The target is a HIT domain-containing protein from an Actinomycetes bacterium: MLAREGEHVAKGDGFVAIRDINPQADVHLLVLPERHVDTFRDVSAFTPDESSRMLAFIADTARQAGLEDYRVIVNAGAGAGQTVFHLHWHILGWTGGDAPGMVGV

The starting binder is a nanobody, numbered sequentially along its chain: QVQLQESGGGLVQAGGSLRLSCAASGNLDDFFMVGWYRQAPGKERELVAGIILGVLIFYADSVKGRFTISRDNAKNTVYLQMNSLKPEDTAVYYCAVAPGPSGGSGRGYYYWGQGTQVTVSS

The predicted pose of the binder on its target:
Amino acid sequence: MLAREGEHVAKGDGFVAIRDINPQADVHLLVLPERHVDTFRDVSAFTPDESSRMLAFIADTARQAGLEDYRVIVNAGAGAGQTVFHLHWHILGWTGGDAPGMVGV
Amino acid sequence: QVQLQESGGGLVQAGGSLRLSCAASGNLDDFFMVGWYRQAPGKERELVAGIILGVLIFYADSVKGRFTISRDNAKNTVYLQMNSLKPEDTAVYYCAVAPGPSGGSGRGYYYWGQGTQVTVSS
């Protein structure tokens, strides 16, 4: 049995983008690799090609969401606020004004 | 609060199969991630498999191809089908849910079950 299918924003090349269920910005997206990597510390397990595709997917996800200006955040480790140990990138956009200095991701 | 109850553990010979179940008291659709972790004696608890928002299913490399995570929304239950079991799979298996990856302050987002013992004999 497959997991319940959620609504994803984008998927391809080994990555998926989804909306955060507790958004901390006007637009709050997550980009995740399909294969399991715990944290950003472990990205050395990616080939250069996978790393390049990950960064491109993040940028393409923001572009497809209509964001010109946005913030990209990754938390590495529990001490930095990482709570789910599967690598994920936050893409944050604000449509109603300037971005705040700090966000609670 | 959510309560999680695992079942289905036991003793099995290498090469055998077990199916673990995790019944949740809360609606699993309200959580960012539901998954299974395990802890062997003297080792750290490690991720086995997870489901993020019904969109992404992932597995630890050590179990990929042998274990399958699934959920039954009608029963509010998560399963772990474990095939081709090896002695190194021996551990206490825990069901866990995380409300979100980014809850504003990094508050502890994992709720854990009590665990169920899986023992694989050679």

All structures and binding effects here are computed rather than measured, and they may be mistaken.

Q: The binder's Asp29, in CDR1, only grazes the target's Arg4. What does Asp29Trp do?

A: Predicted binding is about the same. The tryptophan lies against the target's Met1 and Leu2, but CDR2 loses contact with the target's His8 and Val16, which may offset the gain. The change is dropped.

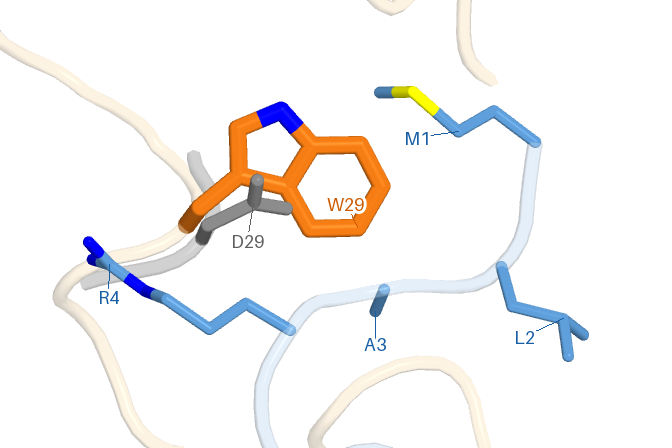
Asp29Trp near target Met1, Leu2 and Arg4, with the old side chain gray, the new one orange and target residues blue. Each close-up shows one of several predicted models, with close polar atoms joined by dashes; the text counts only contacts that most of the models share.

Q: In CDR2, the binder's Val55 rests against the target's His8 and Ile18. How does Val55Arg fare?

A: It is disfavored by the calculation and set aside. No reliable pose emerges, so any explanation is tentative, but a long, charged side chain may fit poorly against Ile18.

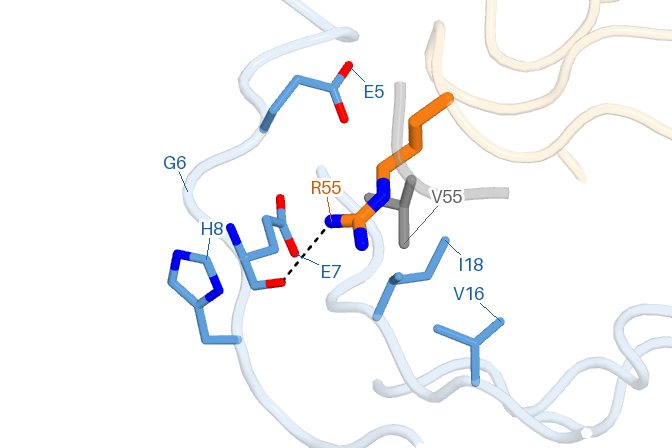
Val55Arg with target His8, Val16 and Ile18.

Q: The binder's Gly104, in CDR3, brushes the target's own Gly104 and Val105. What follows from Gly104His?

A: Expected affinity hardly moves, and glycine stays. The histidine makes the same faint contacts, so its ring apparently finds little to hold.

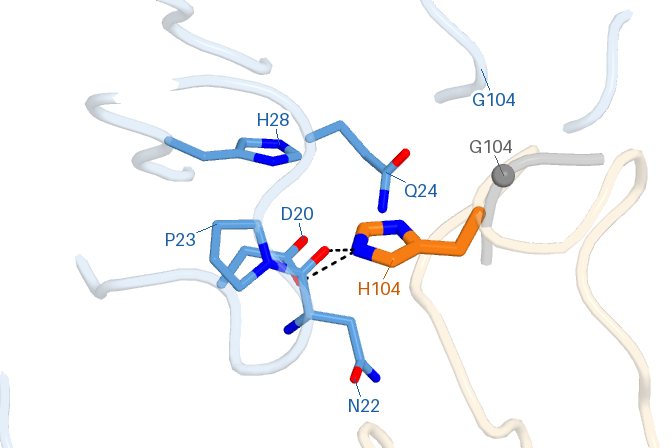
Gly104His with target Asp20, Asn22, Gln24 and Gly104.

Q: The binder's Phe32, in CDR1, sits against the target's Ile18, Leu30 and Val84. What happens with Phe32Thr?

A: The change is predicted to weaken binding and is discarded. The binder cannot be placed with confidence, though a small, polar threonine would plausibly cover this hydrophobic patch less well than an aromatic ring.

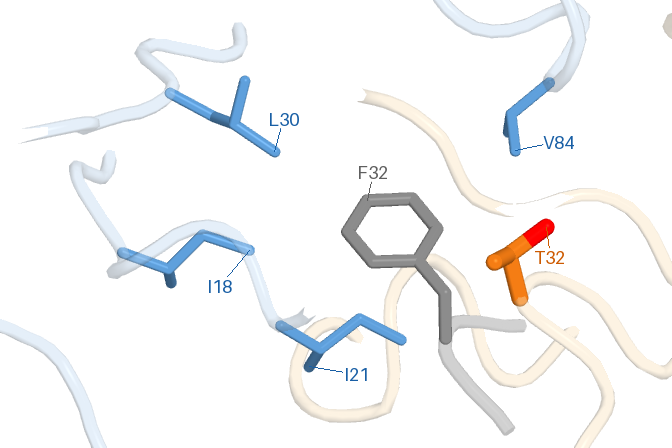
Phe32Thr with target Ile18, Ile21, Leu30 and Val84.

Q: In CDR3, the binder's Tyr109 has only slight contact with the target's Thr83. What is the effect of Tyr109Phe?

A: The calculation has no real preference, so tyrosine remains. Phenylalanine is just as marginal beside Thr83, suggesting that the hydroxyl contributes little.

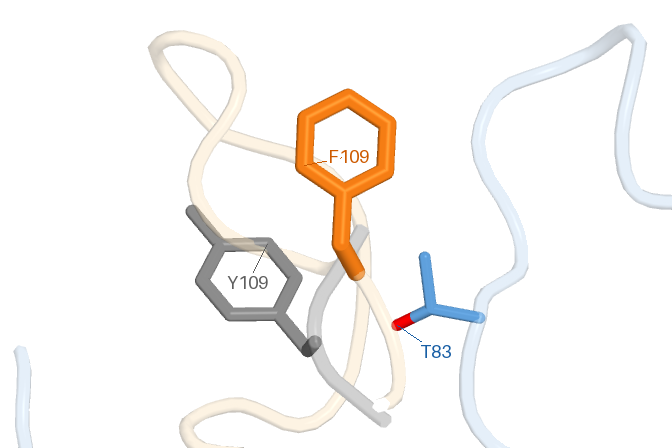
Tyr109Phe beside target Thr83.

Q: The binder's Asp29 still lies just within reach of the target's Arg4. How does Asp29Asn compare?

A: Predicted binding is essentially unchanged, and the change is not kept. Asparagine skims Arg4 too. With both this and tryptophan tolerated, the negative charge seems unimportant here.

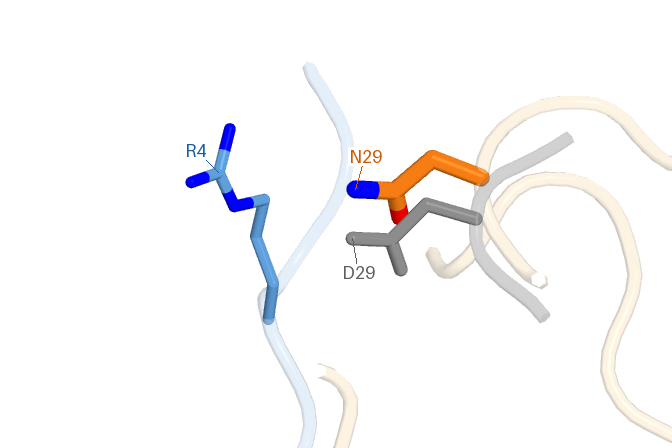
Asp29Asn beside target Arg4.

Q: The binder's Leu53, in CDR2, nestles against the target's Ile18 and Ile21. What does Leu53Phe bring?

A: Expected affinity stays level, so the change is left behind. The pose shifts, and the new ring meets the target's Ile18, Leu30, Val84 and His88, while the binder's Phe32 leaves Ile18 and Leu30 for Ile21. The two rings seem mostly to trade places.

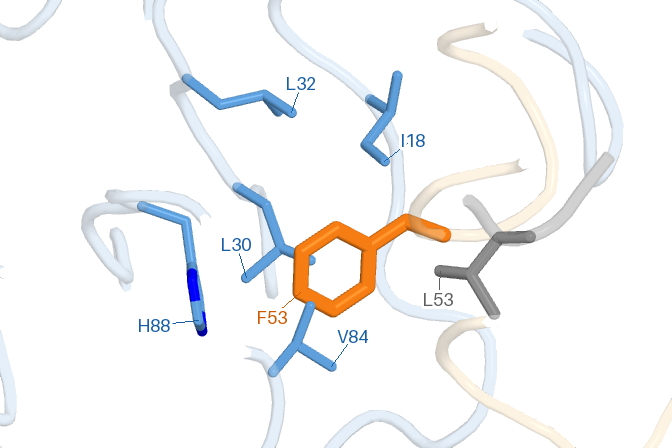
Leu53Phe with target Ile18, Leu30, Val84 and His88, the old binder overlaid on the new pose.

Q: In CDR1, the binder's Asp30 lightly touches the target's Ile21. What comes of Asp30Glu?

A: The calculation is indifferent, and aspartate stays. Glutamate makes no lasting contact with the target, as expected of a peripheral position.

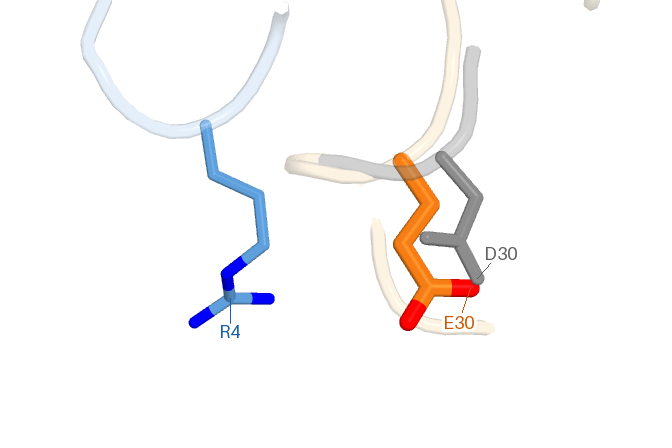
Asp30Glu near target Arg4.

Q: The binder's Val55 contacts the target's His8 and Ile18. What about Val55Leu?

A: Predicted binding is similar, and valine is retained. Leucine keeps Ile18 and meets the target's Gly6 in place of His8. Given the arginine result, this site seems to suit modest nonpolar side chains.

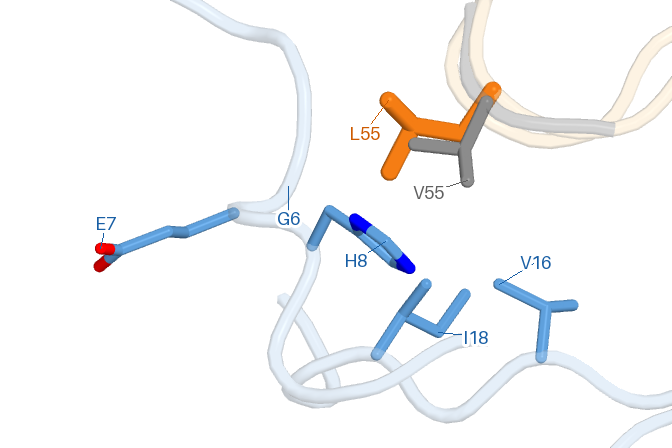
Val55Leu with target Gly6, His8 and Ile18.

Q: The binder's Leu53 lies against the target's Ile18 and Ile21. How does Leu53Gln turn out?

A: It is expected to enhance affinity, and this becomes the best design so far. Glutamine keeps both contacts and adds hydrogen bonds to the target's backbone at Arg19 and Ile21. Its amide probably satisfies backbone groups that neither leucine nor phenylalanine can.

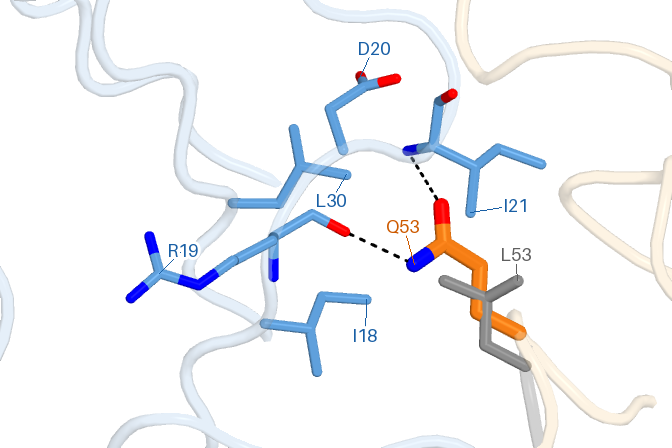
Leu53Gln with target Ile18, Arg19 and Ile21.

Q: The binder's Phe31 grazes the target's Ile21, and its Tyr110 leans on the target's Thr83. What do Phe31Ala and Tyr110Gly do together?

A: Predicted binding is weaker than for the best design so far, and both are dropped. Ala31 still grazes Ile21, but Gly110 loses steady contact, and the binder's Pro101 loses its backbone hydrogen bonds to the target's Thr83 and Val84. Tyr110 may brace CDR3, although neither change is tested alone.

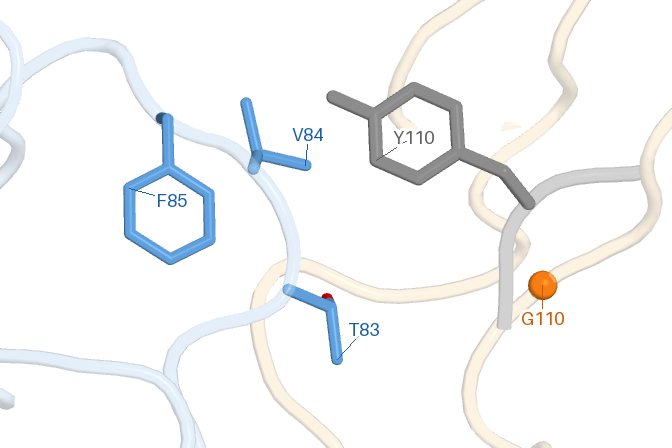
Tyr110Gly with target Thr83, Val84 and Phe85.

Q: In CDR2, the binder's Leu56 touches the target's Val16, Leu32, Glu34 and His86. What results from Leu56Val?

A: There is no clear change in predicted binding, and leucine stays. Valine reaches only Val16, while CDR3 rearranges its hydrogen bonds. The contacts do not readily explain why the lost packing costs so little.

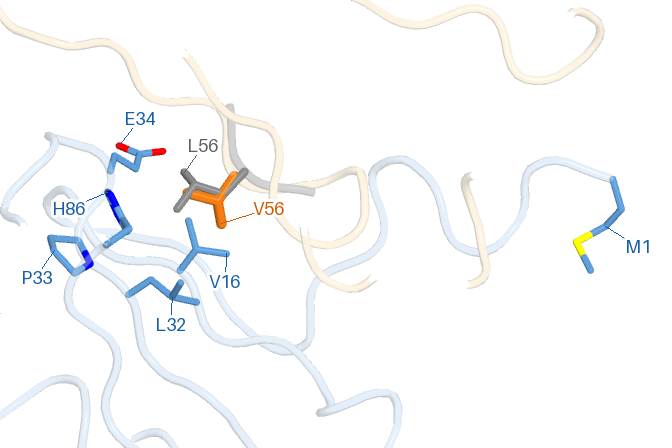
Leu56Val with target Val16, Leu32, Glu34 and His86.

Q: The binder's Met33, in CDR1, rests on the target's Val84, and the backbone of its Gly103, in CDR3, hydrogen-bonds to the target's Thr83. How do Met33Tyr and Gly103Thr fare together?

A: The pair is favored by the calculation and joins Gln53 in the best design so far. Tyr33 stays on Val84, while Thr103 sits against the target's Gly81 and forms a backbone hydrogen bond with it. The binder's Gly108 now bonds to Thr83, and its Ser105 reaches the target's Gln24. CDR3 may be better seated, but the credit cannot be assigned to either change.

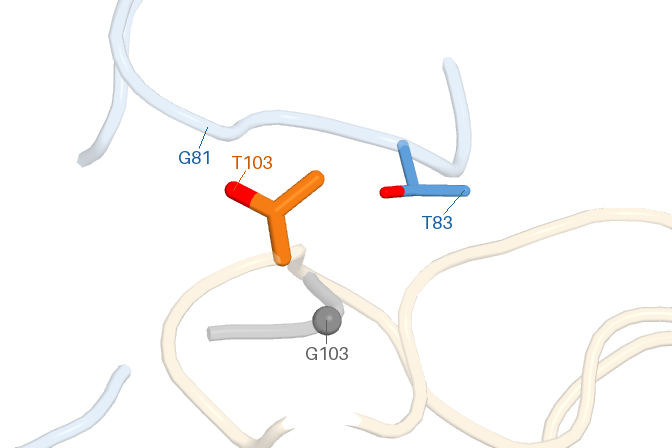
Gly103Thr with target Gly81 and Thr83.

Q: In CDR3, the binder's Ser102 is in loose contact with the target's Asn75, Gly81, Thr83 and Val105. What does Ser102Asp do?

A: Predicted binding is stronger, and the change is carried into the best design so far. Aspartate hydrogen-bonds to the target's Asn75, His88 and His90, and fits against His88 and Val105. Its carboxylate likely suits this cluster of hydrogen-bond donors, which serine is too short to engage well.

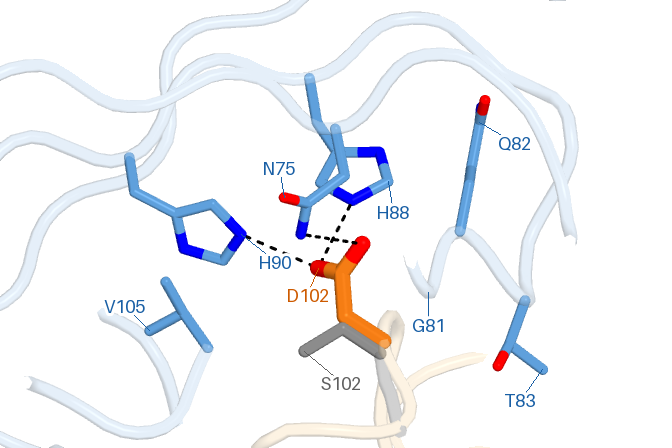
Ser102Asp with target Asn75, His88, His90 and Val105.

Q: The backbone of the binder's Gly108 hydrogen-bonds to the target's Thr83. What is the effect of Gly108Asn?

A: It is expected to reduce affinity, so glycine is kept. Asparagine only skims Thr83, without the hydrogen bond, and the binder's Ser105 leaves the target's Gln24. The loop may need glycine's flexibility to make this approach.

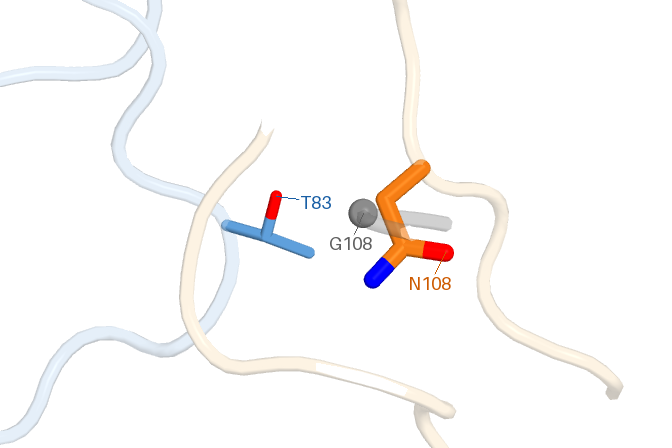
Gly108Asn beside target Thr83.

Q: Near the start of CDR3, the binder's Ala98 just reaches the target's Val84. What happens with Ala98Gln?

A: The change is predicted to weaken binding greatly and is discarded. Glutamine touches and hydrogen-bonds to the target's Thr83, but the binder's Pro101 loses its backbone bonds to Thr83 and Val84 and its contact with the target's His88. The larger side chain probably displaces the loop, costing more than its own bond gains.

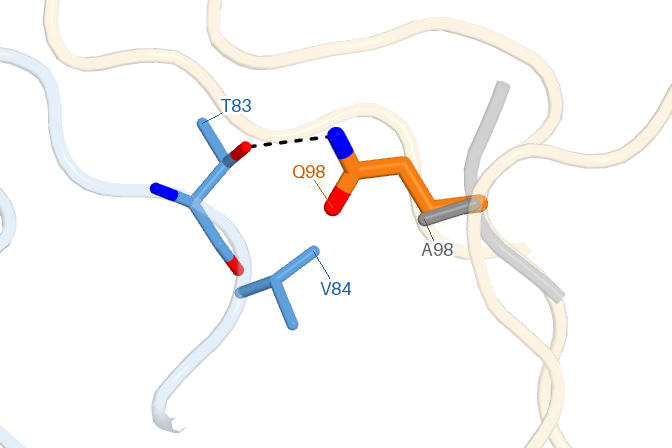
Ala98Gln with target Thr83 and Val84.

Q: The binder's Asp102 bonds to the target's Asn75, His88 and His90, while its Gly104 brushes the target's Gly104 and Val105. What follows from Asp102Thr with Gly104Pro?

A: The calculation strongly disfavors the pair, and neither is kept. Thr102 merely rests against the target's Gly81, and Pro104 has no stable contact. The binder's Thr103 also loses its bonds to Gly81, and its Pro101 the bond to the target's Val84. Losing the carboxylate is a likely cause, but proline may distort the loop as well, and the effects cannot be separated.

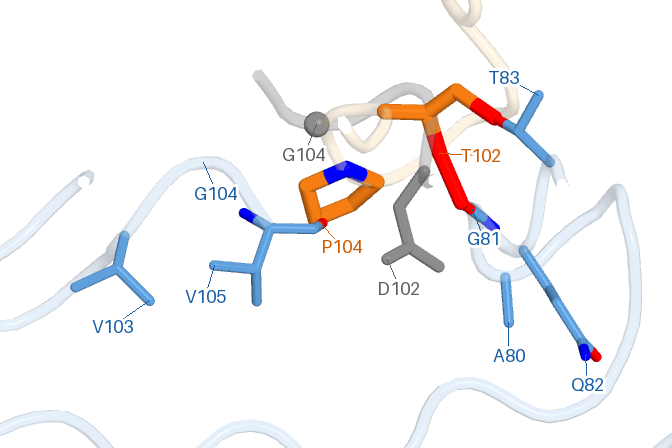
Asp102Thr and Gly104Pro with target Gly81, Thr83, Gly104 and Val105.

The best design overall carries Met33Tyr, Leu53Gln, Ser102Asp and Gly103Thr. Its predicted binding is much stronger than that of the starting nanobody, and its interface is modelled with confidence.

Its sequence is: QVQLQESGGGLVQAGGSLRLSCAASGNLDDFFYVGWYRQAPGKERELVAGIIQGVLIFYADSVKGRFTISRDNAKNTVYLQMNSLKPEDTAVYYCAVAPGPDTGSGRGYYYWGQGTQVTVSS

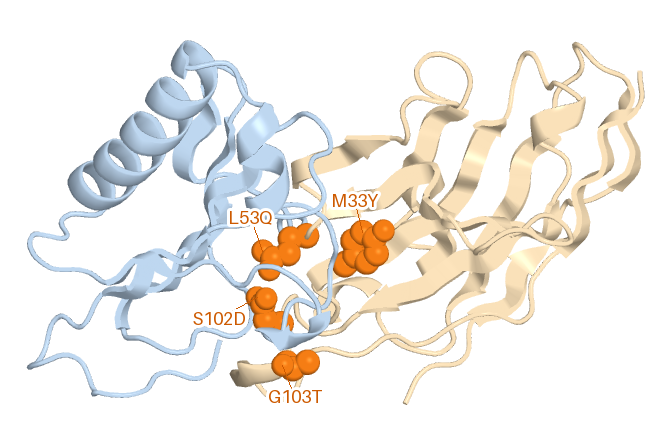
The final complex, with the target pale blue, the binder pale orange and the side chains that differ from the start as orange spheres.

Against this target, the predictions favor a hydrophobic footing with well-placed polar groups. The binder's Phe32 and Tyr33 cover the target's Leu30 and Val84, and a modest nonpolar residue at binder position 55 lies on the target's Ile18. The binder's Ile52, Leu56 and Phe58 gather around the target's His86, though valine is tolerated at 56. The favored polar groups are glutamine at binder position 53, reaching the target's backbone at Arg19 and Ile21, and aspartate at 102, meeting the target's Asn75, His88 and His90.

The predictions also favor keeping CDR3 close along the target's Gly81, Thr83 and Val84, through the binder's Pro101, Thr103, Gly108 and Tyr110. Binder positions 29, 30 and 109 matter little in the variants tried. The calculation argues against arginine at 55, threonine at 32, and larger side chains in place of Ala98 or Gly108. On the evidence of paired changes, it also discourages stripping the rings from 31 and 110, or replacing Asp102 while putting proline at 104.